Engineer: A proline in a loop sits amid the site on our target, a predicted transcriptional regulator from Pseudomonadota.

The target sequence is: MHPKNTTLIDKKALLAMIPLAERAIDRLEKEGQFPRRMALTNYKVAWDLAEVEAWIESRRGGKAHRPGN

The starting minibinder, of 92 residues, is: MNLEELKKKKLSLEEYIRIDIGLHYAAMYILKGKDPRKIAYEWFEDAKDDPKVLKRILKYARKNAKIIKNQSKMSRKEFIKKLRKIRDELLQ

A model of the two together, with the target as the first chain:
């Protein structure tokens, strides 16, 4: 596999993409129903843009995003 | 999703989220000068065959677009509350 281009987005960018309360996103993530954030440092988190876009697309098709199952 | 089916039943959290996302992306197309009908068709299947459904989705997407355009003038909590009100009106 050739090197992949990973685009990371911070919480501000995430909230611009998804019309949900921050609390709702946090709950979905805790429940395994949203892409997991990555800790870049002790003080900085990010999400993989492609994973967030895939999650959005899965809502369109009705197919739930399920890790491991 | 079929909008007319959604109006007739008790909705799950997942269904509310899907409606919210569909309206959001149609609204973003409006703000970008792109054709929001593409989003309406993709998210609400009955819009393809029922002009009244399409017209209703676009009406509420335009309302969302106005809220998004003024997003910087309100808190996240106020923003989400306004979007939820518009979604609830769509479903009436």

How do they meet?

Analyst: All structures here are computed, and every verdict on binding comes from a predicted interface score, not a measurement. That proline, target P19, lies against binder I21, H24 and I80. Binder H24, Y25 and R76 hydrogen-bond to the target backbone nearby. Binder E14, R18, E42 and W43 gather around a second patch, target R59 and R60.

Engineer: What does L13F do in the binder's second helix?

Analyst: It scores below the start, which remains the running best. L13 has no steady contact, whereas the ring reaches target A24, R27 and L28. However, binder H24 loses its hydrogen bond to the target A16 backbone, so the added bulk may shift the helix unfavorably.

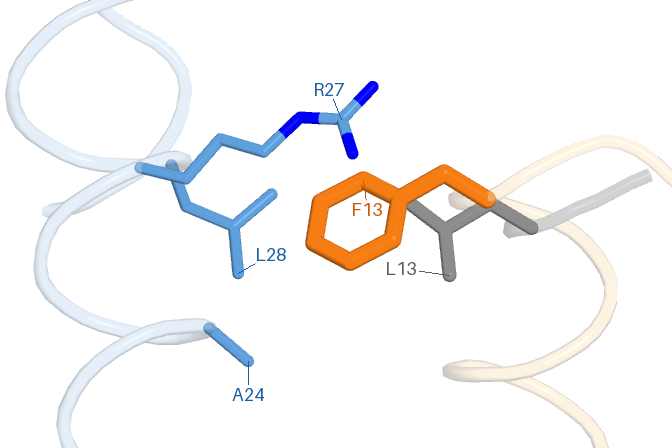
L13F beside target A24, R27 and L28, with the old side chain gray, the new one orange and target residues blue. Throughout, dashed lines are the polar contacts of just the one model drawn; the discussion ignores those that don't recur across predictions.

Engineer: And N2K/M28L/E42R/L90F?

Analyst: The score is about level, so the start stays. Of these positions, only 42 touches the target. It trades a salt bridge with target R60 for one with target E57, while putting a positive charge beside R60. Those effects may cancel.

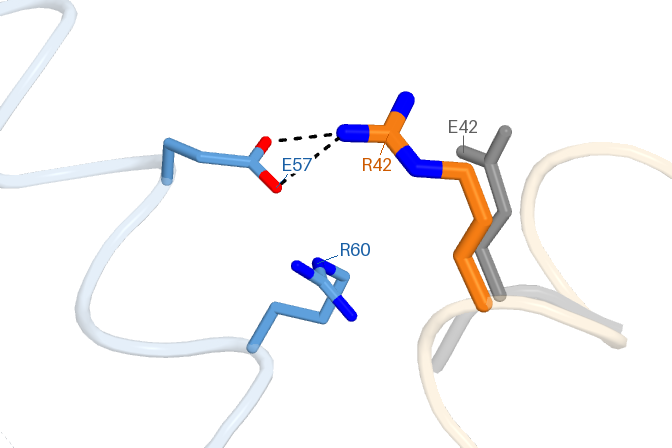
E42R with target E57 and R60.

Engineer: What about R76I, in the sixth helix?

Analyst: It is predicted to diminish binding greatly and is dropped. R76 hydrogen-bonds to the backbone of target L15, I18 and L20, which an isoleucine side chain cannot do. That is the likely cause, though the variant has no reliable pose to inspect.

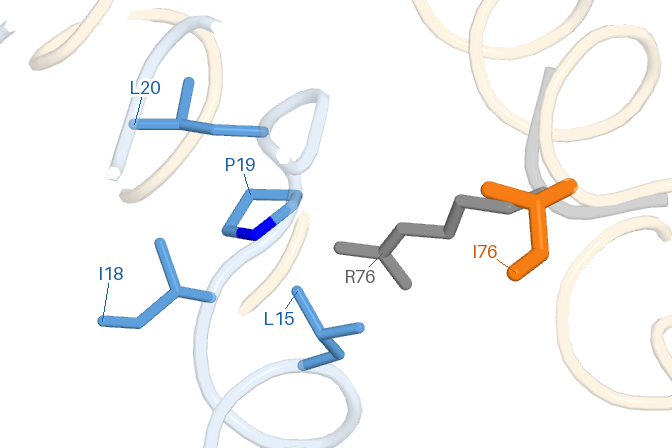
R76I laid onto the earlier pose, with target L15, I18, P19 and L20.

Engineer: How does E14Y/Y25F/W43F/R76L fare?

Analyst: Far below the start, with no dependable placement. It removes the groups behind E14's salt bridge to target R59, Y25's bond to the target M17 backbone and R76's backbone bonds, and shrinks the ring at 43. Losing R76 could suffice, but the effects are not separated.

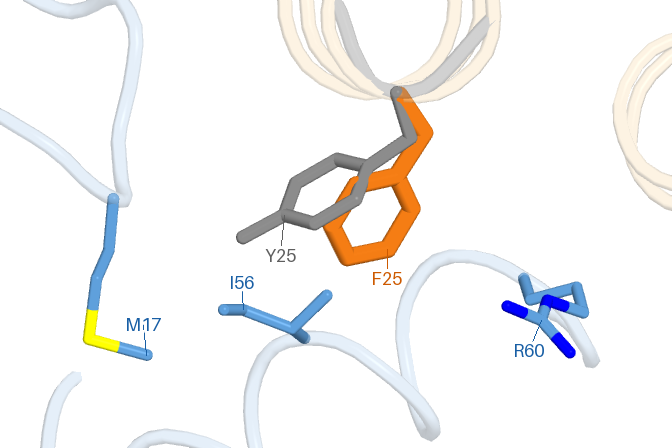
Y25F laid onto the earlier pose, with target M17, I56 and R60.

Engineer: And I17M/R18T/R76K/L83N?

Analyst: It is far inferior by the score, and its pose is uncertain. Originally, I17 rests on target L20, R18 bonds to the target R59 backbone and L83 grazes target P19. Lysine at 76 keeps the charge but lacks arginine's branched array of hydrogen-bond donors, one possible cause among these replacements.

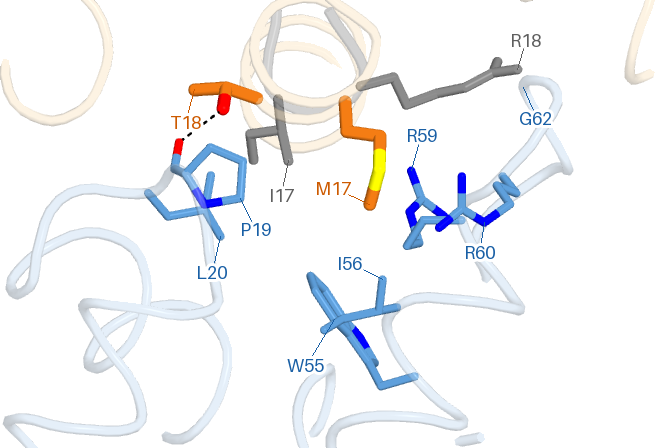
I17M/R18T with target residues including P19, L20, W55 and R59.

Engineer: What comes of A65V/K82E?

Analyst: The pair is predicted to destabilize the complex, so the start stands. Neither position, in the fifth and sixth helices, holds a steady target contact before or after, so contacts don't explain the decline.

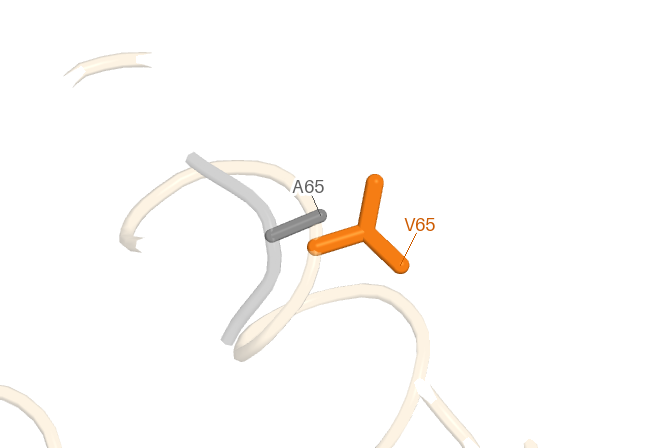
A65V, with no target residue close enough to draw.

Engineer: How about I21L/E42M?

Analyst: This is predicted to boost binding and becomes the running best. Like isoleucine, L21 nestles against target P19, W55 and R59. M42 gives up the salt bridge with target R60 but still lies against it. Leucine may fit better, or methionine may suit the arginine's hydrocarbon stem; neither replacement is isolated.

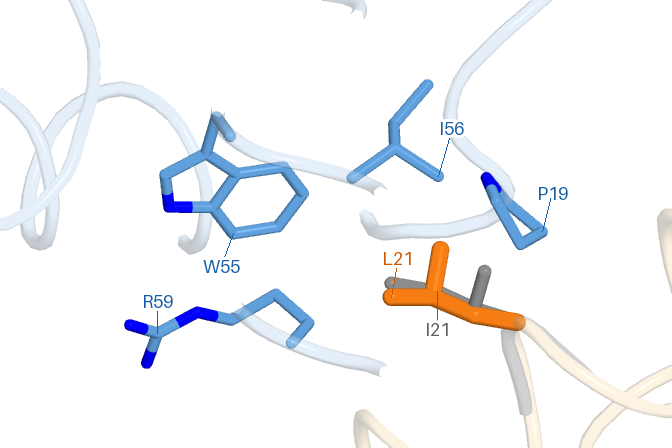
I21L with target P19, W55, I56 and R59.

Engineer: What does I80L do on that background?

Analyst: It scores below the running best and is discarded. Both side chains touch target P19, L20 and A21, but binder H24's bond to the target A16 backbone disappears. The different branching may alter how the loop sits.

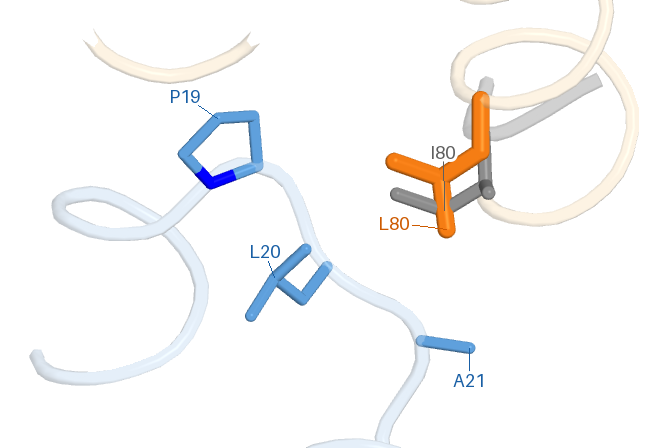
I80L with target P19, L20 and A21.

Engineer: And G22A?

Analyst: It is superior by the score and is carried forward. Neither residue has a steady target contact. Alanine favors helices more than glycine does, so it may firm up the second helix, which carries much of the interface.

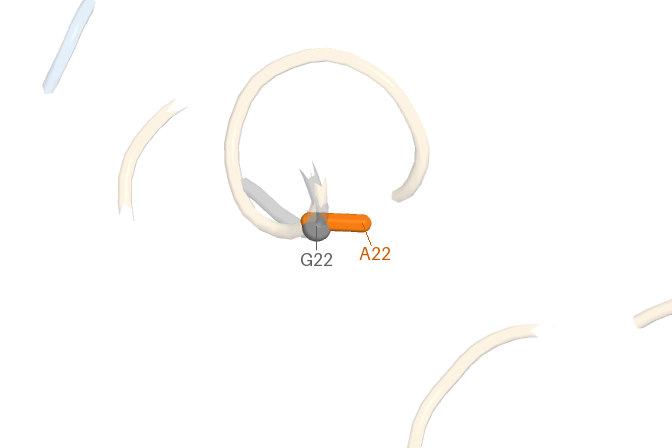
G22A, with no target residue near enough to show.

Engineer: What happens with L13E/Y25Q?

Analyst: The pair is predicted to stabilize the complex, and both are kept. E13 gains a salt bridge with target R27, where leucine had no steady partner. Q25 loses tyrosine's bond to the target M17 backbone and only brushes target I56. The new charge pair plausibly outweighs that loss, though neither replacement is tested alone.

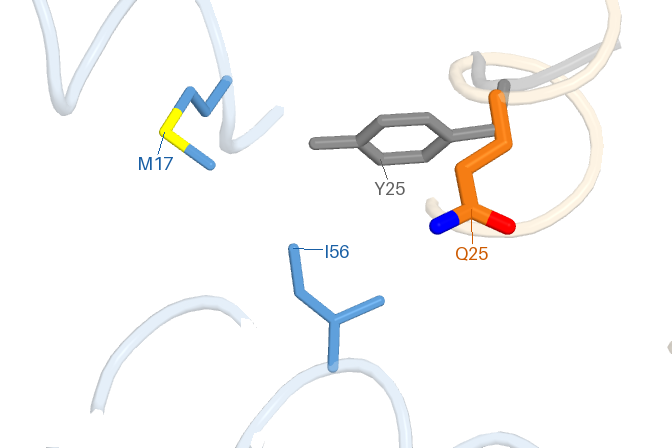
Y25Q with target M17 and I56.

Engineer: And E13Y/I80Y?

Analyst: This round scores far below the running best. Y13 exchanges the salt bridge for contact with target L28. Y80 keeps its loop contacts and bonds to the target L20 backbone, but binder R76 loses its bonds to target L15, I18 and L20. The larger ring may crowd out the arginine.

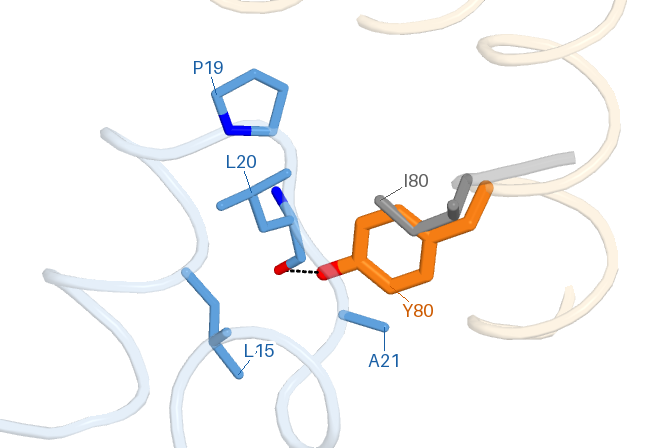
I80Y with target L15, P19, L20 and A21.

Engineer: What about D49N/P51E/K66E/K81R?

Analyst: Predicted binding is essentially unchanged, and the set is not adopted. These positions, spread over the fourth to sixth helices, make no steady target contact in either form.

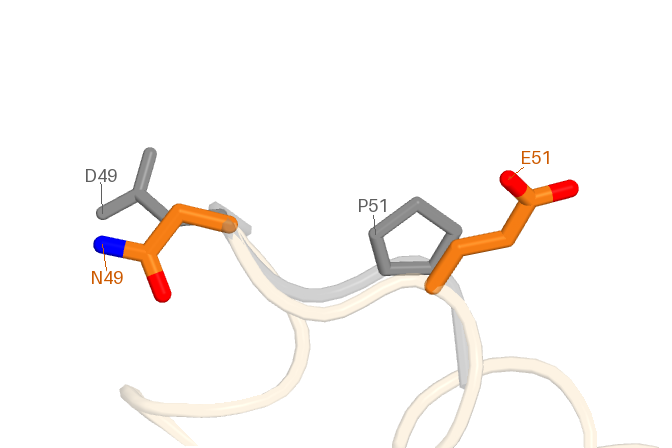
D49N/P51E, with no target residue within drawing range.

Engineer: And M28L/K66E/K81R/D88K?

Analyst: It scores above the running best and takes its place. None of these residues steadily touches the target, although binder Q25 now settles against target I56. Only D88K is absent from the earlier level rounds, but the combination differs too, so it cannot take sole credit. Any effect is probably indirect.

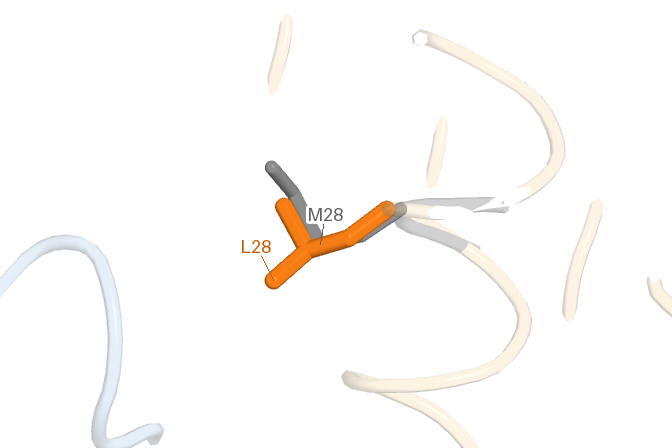
M28L, with no target residue close enough to draw.

Engineer: How does H24S/L83V do?

Analyst: It is predicted to destabilize the complex greatly. S24 still touches target P19 but loses histidine's bond to the target A16 backbone and its contact with target M17. V83 hardly reaches that proline, which L83 by now rests against. Binder E13's salt bridge also goes. New contacts from binder D20, M42 and Q71 apparently cannot compensate for shrinking these side chains.

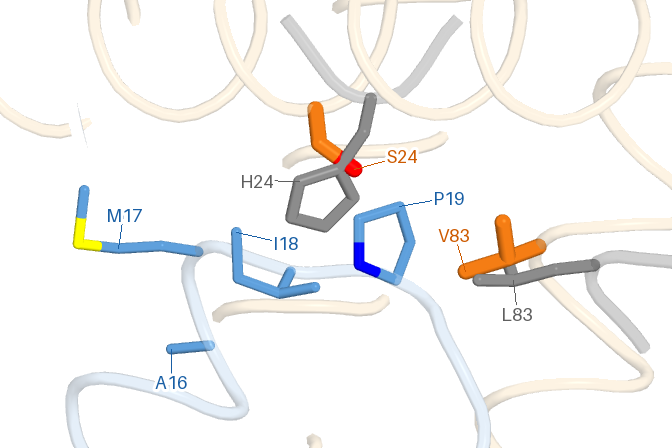
H24S/L83V with target A16, M17, I18 and P19.

Engineer: What of W43Y/I80W?

Analyst: By the score it is far inferior, and no trustworthy pose emerges. In the running best, W43 covers target I56, R59 and R60, while I80 fits against the proline loop. Tryptophan may be too big at 80, as tyrosine may be, but the smaller ring at 43 could also contribute.

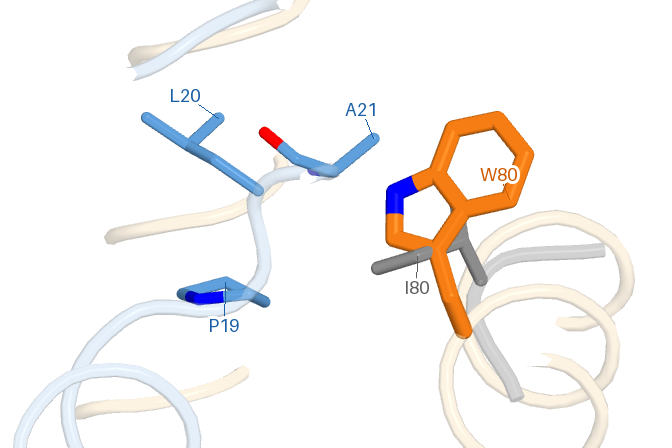
I80W with target P19, L20 and A21.

Engineer: And R18W/H24G?

Analyst: The pair is predicted to diminish binding sharply, leaving the pose unresolved. It removes R18's bonds to the backbone of target R59 and R60, along with H24's hold around target A16. Both patches may suffer at once, and glycine may also loosen the helix.

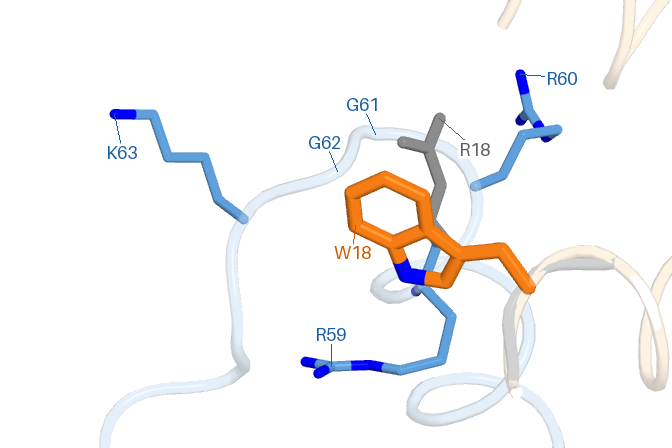
R18W laid onto the earlier pose, with target R59 through K63.

Engineer: What does Y41V do in the third helix?

Analyst: It scores about even, so Y41 stays. Neither side chain steadily contacts the target, which probably explains the tolerance.

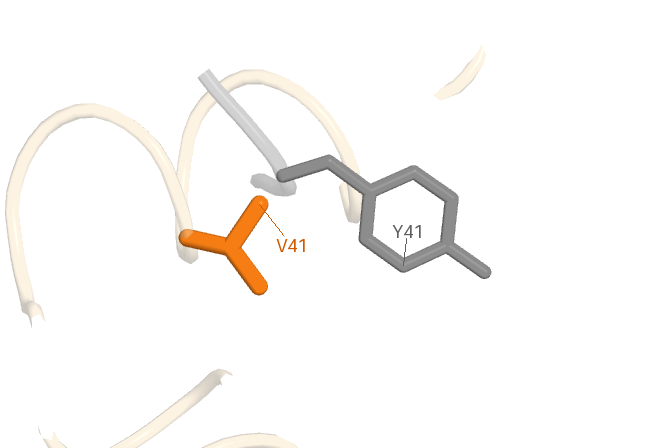
Y41V, with no target residue near enough to show.

Engineer: And W43Q?

Analyst: That scores far below the running best. Glutamine still touches target R60 and bonds to its backbone, but leaves target I56 and R59, and binder M42 loses contact with the same R60. A hydrogen bond seems a poor substitute for tryptophan's broad, flat surface.

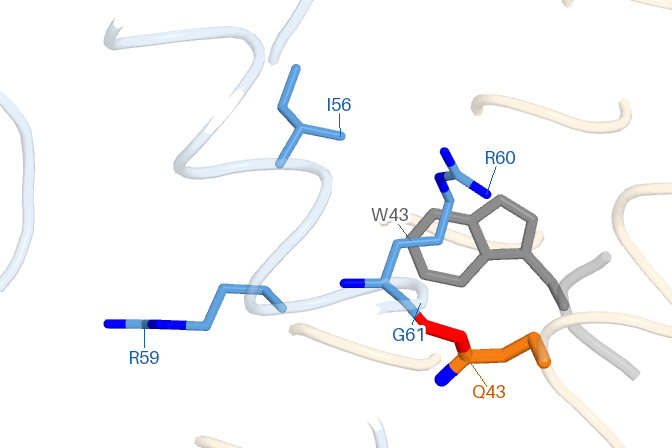
W43Q with target I56, R59, R60 and G61.

Engineer: How about R18Q?

Analyst: Predicted binding is about the same, and R18 is retained. Glutamine keeps the bond to the target R59 backbone, while arginine's other contacts go, as does binder Q25's contact with target I56. This suggests that a hydrogen-bond donor is enough at 18, without the charge.

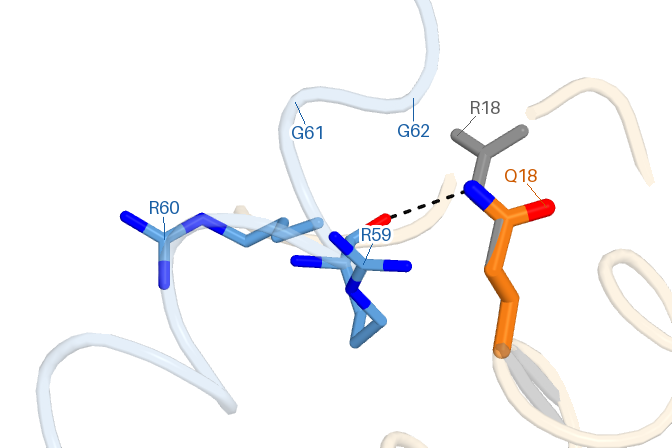
R18Q with target R59, R60, G61 and G62.

Engineer: Which design is best overall?

Analyst: The one carrying L13E/I21L/G22A/Y25Q/M28L/E42M/K66E/K81R/D88K. It scores far above the start, and its predicted interface is confident.

Its sequence is: MNLEELKKKKLSEEEYIRIDLALHQAALYILKGKDPRKIAYMWFEDAKDDPKVLKRILKYARKNAEIIKNQSKMSRKEFIRKLRKIRKELLQ

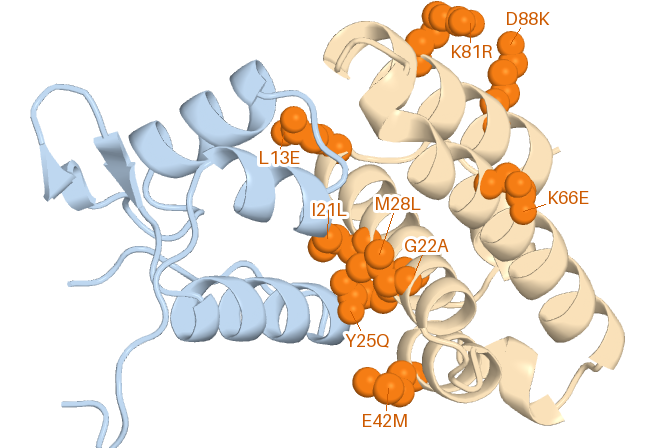
The final complex, with the target pale blue, the binder pale orange and side chains that differ from the start as orange spheres.

Engineer: So what does this target want from a binder?

Analyst: Around target P19, the predictions favor hydrogen bonds to the backbone, surrounded by closely fitted side chains. On the binder, that means arginine at 76, histidine at 24, isoleucine at 80 and aliphatic residues at 17, 21 and 83. At target R59 and R60, they favor tryptophan at binder position 43 and a hydrogen-bond donor at 18, with methionine accepted at 42. Binder glutamates at 13 and 14 pair with target R27 and R59, and alanine is preferred to glycine at 22. The evidence is clearest at 18, 22, 43, 76 and 80; the other preferences rest on grouped replacements and modelled contacts.

The predictions disfavor removing R76 or W43, reshaping or enlarging I80, and shrinking H24 and L83 together. They also warn against gaining new contacts at the cost of the backbone bonds made by binder H24 and R76.